Student: The target is a bacteriocin-protection protein from Pedobacter, possibly just one domain of it: MDHALFKKLLVKPGHRLLLSHPPEDIQSILGAVPKTIELSYRDNHAYDTALAFVRFEEELSSCLETLSATLTPDTILWIAYPKKNSGITTDMNMMGPWDGVKKFNLSPCASVSINDVWTAIRLKPQDQIKPSGLANSSIKNNAYAEFIDIENKQVLLPKDLNKELEKHKEAYHFFMQLAWSHKKEYVLWILTAKQEKTRISRIQKMVELLIQKKKNPSDK

The starting design is a 64-residue minibinder: DMYTYEELREMYKELAADPDPTLEEYEYLFAAMFEYLQNVDNPEMQELFSDFMARHEYFREYLN

Where do they meet?

Tutor: The binder's second helix lies against the target's P108 to S111 strand, with M94, M95 and W98 on one side and I129 to S132 on the other. Its third helix reaches target K8, L10 and V112. All structures and binding changes here are computed predictions, not observations.

Student: Call the best design so far the parent. What does F34Q do to it?

Tutor: It is predicted to be harmless. In helix 2, F34 rests against target M94, W98 and P108. With glutamine the binder docks differently, and Q34 hydrogen-bonds to target S111 and T119, so this says little about the original patch. The parent stays.

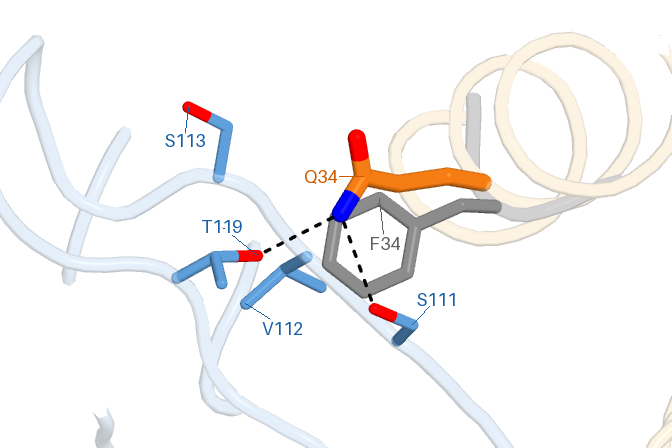
F34Q near target S111, V112, S113 and T119, with the parent laid onto the new pose; the old side chain is gray, the new orange and target residues blue. Dashes in these pictures mark polar contacts in a single prediction; the text goes by what most predictions agree on, which may be fewer bonds.

Student: How about Y5D with M11I, in helix 1?

Tutor: The mutant scores level with the parent. Y5 only grazes target E185, and D5 finds no lasting partner. I11 touches target A135, where methionine brushed S132 and L134. These look like peripheral contacts, and neither edit is kept.

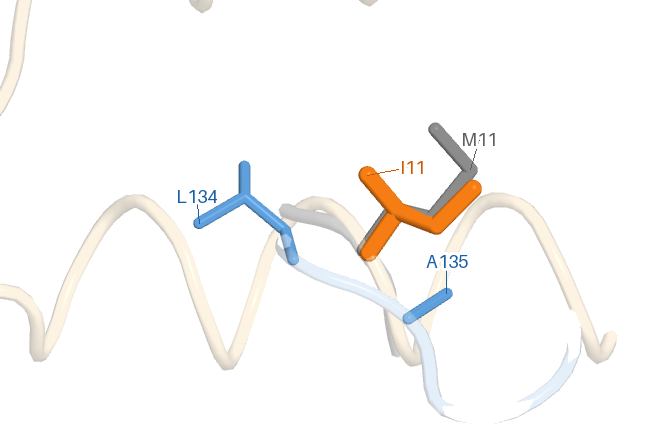
M11I near target L134 and A135, with the parent laid onto the new pose.

Student: And F34I?

Tutor: It is predicted to weaken binding. Isoleucine still reaches target M94 and P108 but loses W98. In this pose, a branched side chain probably covers the hydrophobic patch less well than a broad ring.

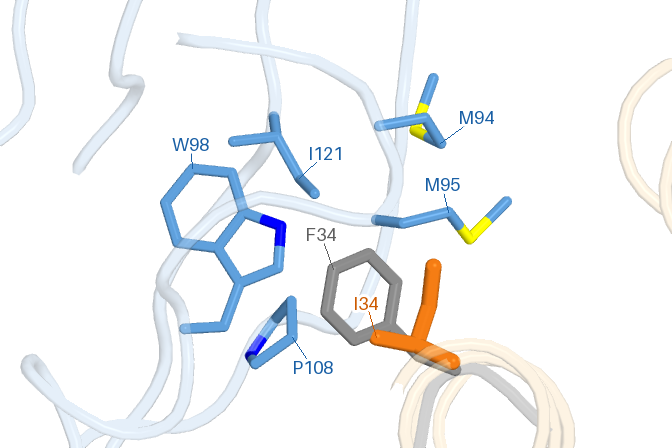
F34I with target M94, M95, W98, P108 and I121.

Student: What happens with E6K and E27L?

Tutor: They score far below the parent. In helix 1, E6 touches target L188; in helix 2, E27 touches target C109 and forms salt bridges with R122 and K124. Leucine cannot pair with those charges, a plausible cause, but the mutant has no reliable pose and either edit could be responsible.

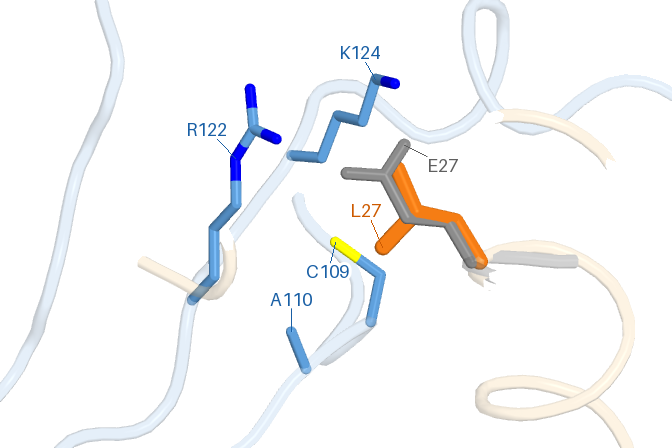
E27L near target C109, A110, R122 and K124, with the mutant laid onto the parent's pose.

Student: What about E25D and L37Y, both in helix 2?

Tutor: This pair is predicted to boost binding and becomes the parent. E25 hardly reaches target L134, whereas the shorter aspartate hydrogen-bonds to target S132. Tyrosine keeps leucine's contact with target M95. The pose also shifts, so neither edit can claim the gain alone.

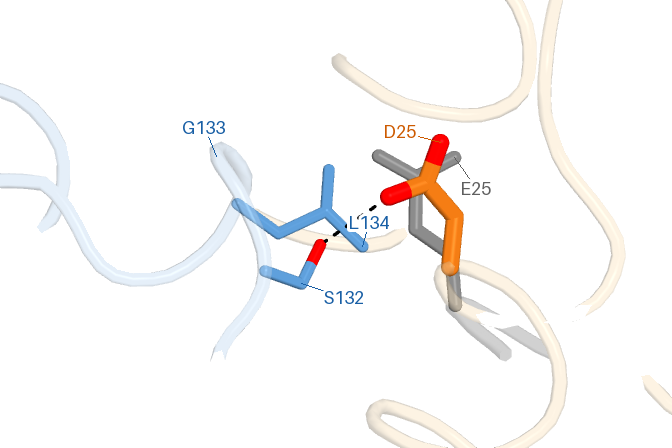
E25D beside target S132, G133 and L134.

Student: And H56Q with E61I, in helix 3?

Tutor: The mutant scores above the parent and replaces it. Like histidine, Q56 touches target A110, but it adds a hydrogen bond to the backbone of target C109. I61 lies against target K8, as glutamate did. The new bond is an attractive explanation, though the edits come together.

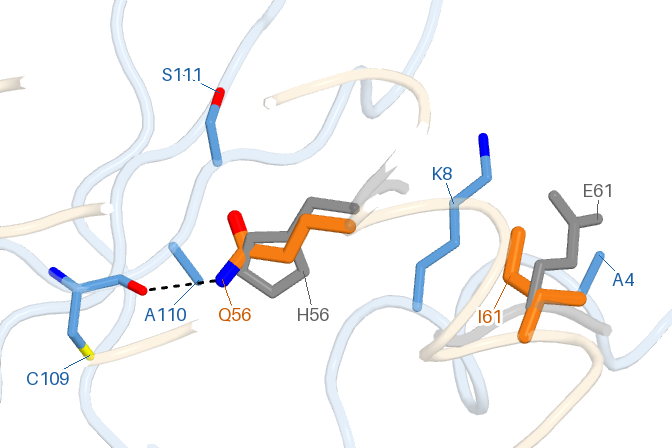
H56Q and E61I with target A4, K8, C109, A110 and S111.

Student: How do F30R and Y36W fare?

Tutor: They are predicted to diminish binding sharply. Both sit in helix 2, where F30 covers target P108 through S111 and Y36 merely skims target E196. Putting a charge in place of that central ring may be the problem, but no trustworthy pose emerges, and tryptophan could contribute.

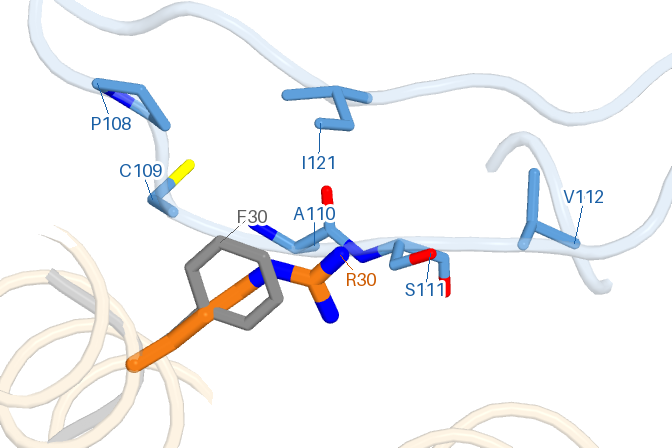
F30R near target P108 to V112 and I121, with the mutant laid onto the parent's pose.

Student: What does Q56I do?

Tutor: It is predicted to be very harmful. Isoleucine's side chain cannot hydrogen-bond to the target's C109 backbone, and it loses A110 too. Binder Q38 and R60 also lose bonds to the target backbone. This lone edit suggests that glutamine helps anchor the interface.

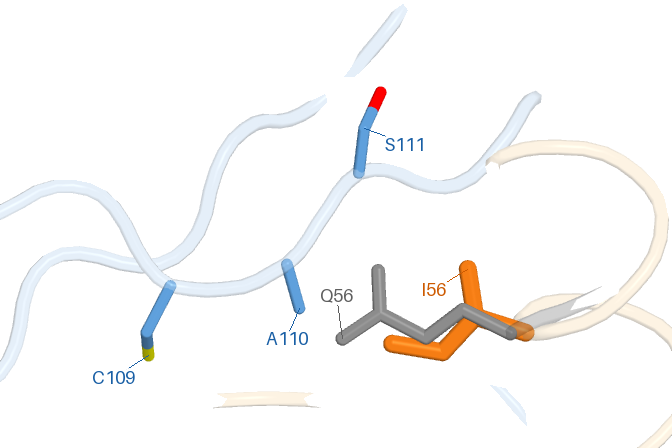
Q56I with target C109, A110 and S111.

Student: And F30H?

Tutor: It scores below the parent. Histidine keeps target C109, A110 and S111 but loses P108, and the pose shifts. A smaller, more polar ring seems a poorer cover for this strand.

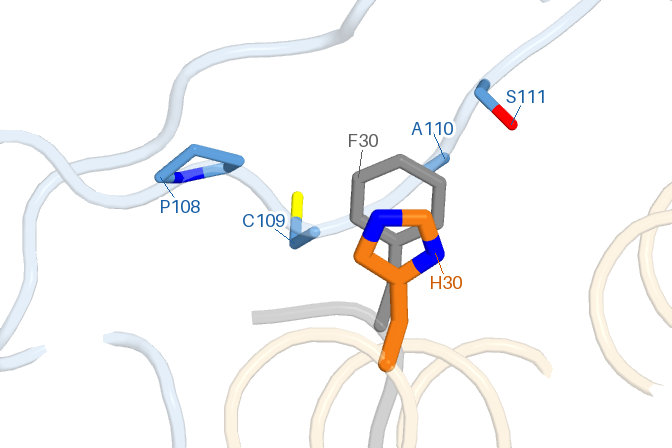
F30H with target P108, C109, A110 and S111.

Student: What about D1I, at the binder's N-terminus?

Tutor: Predicted binding is essentially unchanged, so the parent stays. D1 just brushes target K194. In a shifted pose, I1 hydrogen-bonds to target K184 through its own backbone, which requires no particular side chain.

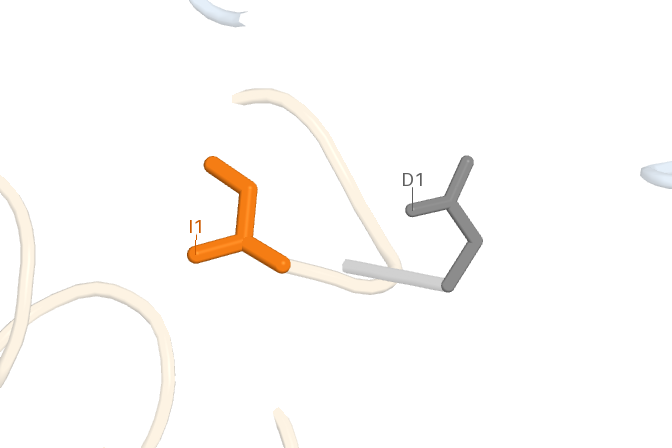
D1I, with the parent laid onto the new pose and no target residue close enough to draw.

Student: How about L15A with Q56L?

Tutor: Together they are predicted to weaken binding greatly. In helix 1, A15 still touches target L134, as leucine did. L56 keeps target A110 but lacks the bond to C109. That echoes Q56I, although trimming binder L15 may also cost something.

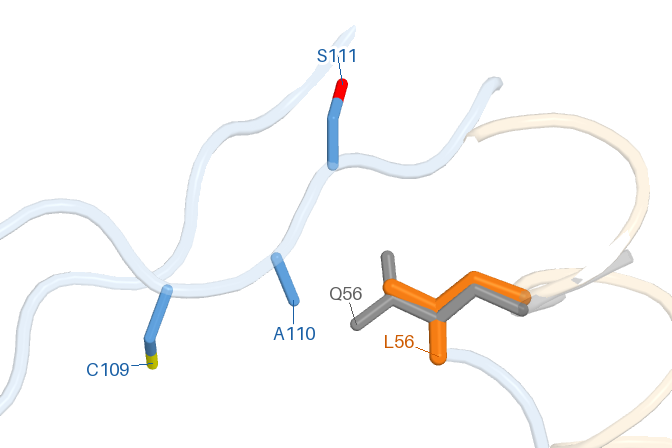
Q56L with target C109, A110 and S111.

Student: And E7N with Q56R?

Tutor: This mutant scores far below the parent. In helix 1, N7 gives up glutamate's contacts with target K140 and A143. R56 loses the bond to target C109 and brings its positive charge near target K8, suggesting repulsion. The pose moves too, so the blame is hard to divide.

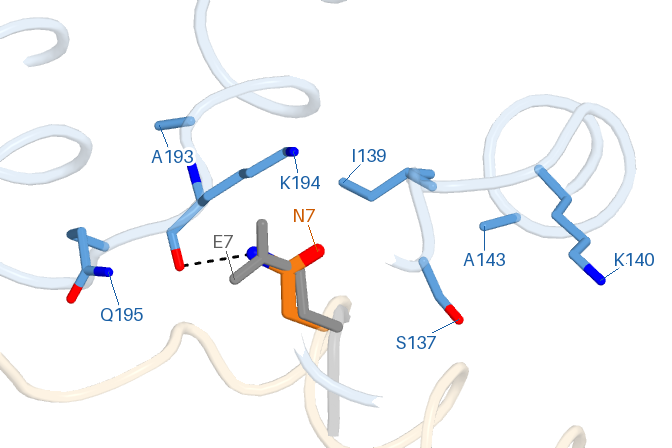
E7N with target S137, I139, K140, A143, A193, K194 and Q195.

Student: What does Q56K do?

Tutor: It is predicted to diminish binding. Lysine holds neither target C109 nor A110, and binder E57 loses its salt bridge to target K8. Being long and polar is apparently not enough; glutamine's neutral amide seems to fit this spot.

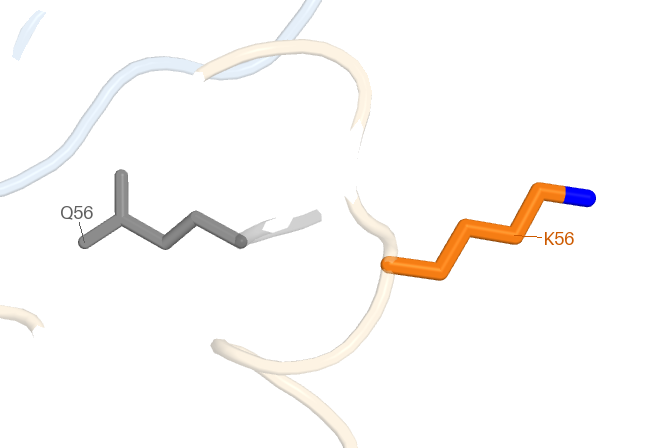
Q56K, with the parent laid onto the new pose and no target residue close enough to draw.

Student: What about E6P with F34V?

Tutor: The pair is predicted to be harmful. In this parent, E6 touches target F147 and L191 and pairs with R199; proline loses all that. V34 keeps only target P108, letting go of M94, W98 and I121. The shrinking coverage recalls F34I, but proline may share the blame.

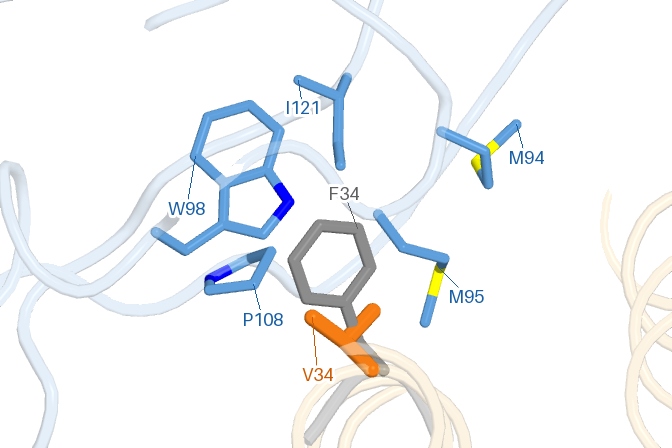
F34V with target M94, M95, W98, P108 and I121.

Student: And R60L, in helix 3?

Tutor: It is predicted to strengthen binding greatly, and becomes the parent. Arginine hydrogen-bonds to the backbone of target K8 and S111 and touches L10. Leucine gives up those bonds and nestles against K8 and L10, while binder E57 gains target V112 and a bond to the S113 backbone. A hydrophobic side chain probably suits L10 and lysine's carbon chain, and removing a positive charge beside K8 may help.

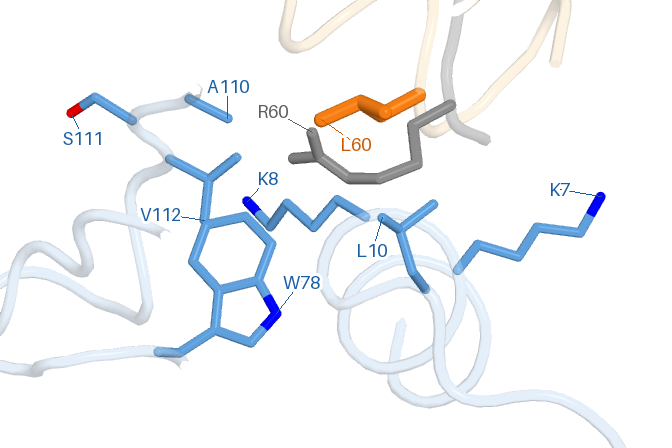
R60L with target K7, K8, L10, W78, A110, S111 and V112.

Student: How do E27Q and E57R fare?

Tutor: They score below the parent. Q27 keeps target C109 and hydrogen-bonds to K124, but loses the salt bridges to R122 and K124. R57 still touches target V112 and trades the S113 backbone for that of S111, but loses the salt bridge to K8. Both remove acids facing basic residues, a likely cost that cannot be split between them.

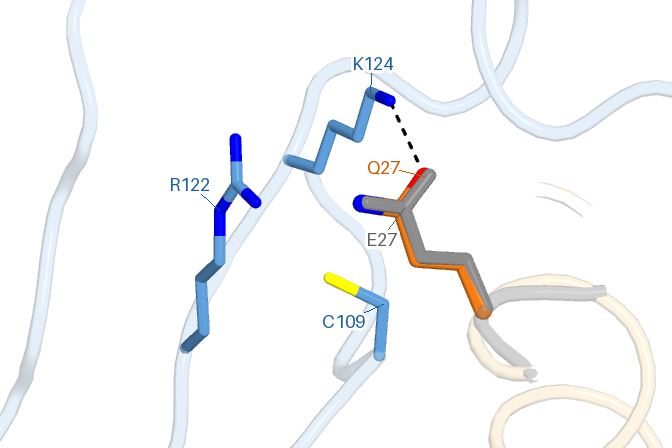
E27Q with target C109, R122 and K124.

Student: And E6N with D25T?

Tutor: They are predicted to be harmless, with no gain to keep. E6 has no stable partner in this parent, and N6 only skims target L188, W189 and T192. T25 swaps the hydrogen bond to target S132 for contact with L134, so that bond appears dispensable.

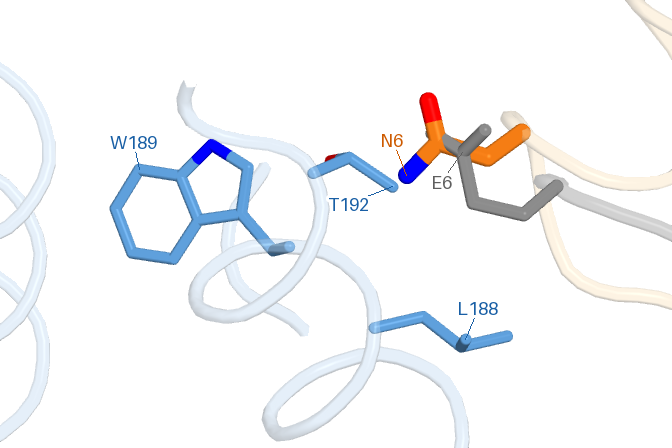
E6N with target L188, W189 and T192.

Student: Which design comes out best overall?

Tutor: The one carrying E25D, L37Y, H56Q, E61I and R60L. It scores far above the start, with a confidently predicted interface: DMYTYEELREMYKELAADPDPTLEDYEYLFAAMFEYYQNVDNPEMQELFSDFMARQEYFLIYLN

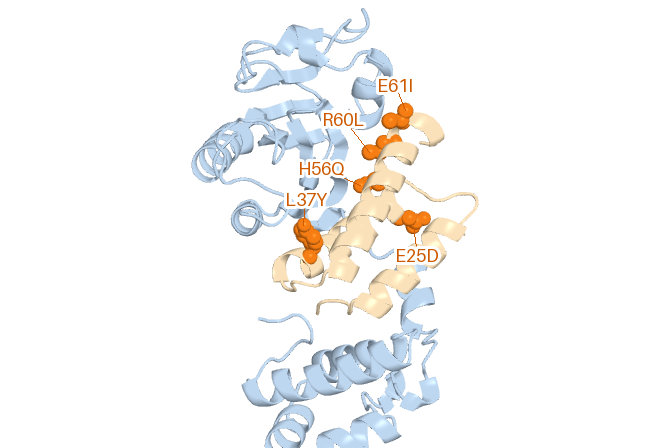
The final complex, with the target pale blue, the binder pale orange and side chains that differ from the start as orange spheres.

Student: So what does this target want from a binder?

Tutor: The predictions favor phenylalanine at binder position 30, over the target's P108 to S111 strand, and at 34, against target M94, W98 and P108. They favor glutamine at 56, bonding to the target's C109 backbone, and leucine at 60, against target K8 and L10. Acids at 27 and 57 appear to suit target R122, K124 and K8, though that evidence comes from paired edits. Positions 1, 5, 11 and 25 look more tolerant.

The predictions argue against histidine or arginine at 30, smaller branched side chains at 34, aliphatic or basic ones at 56, and positive charge facing target K8.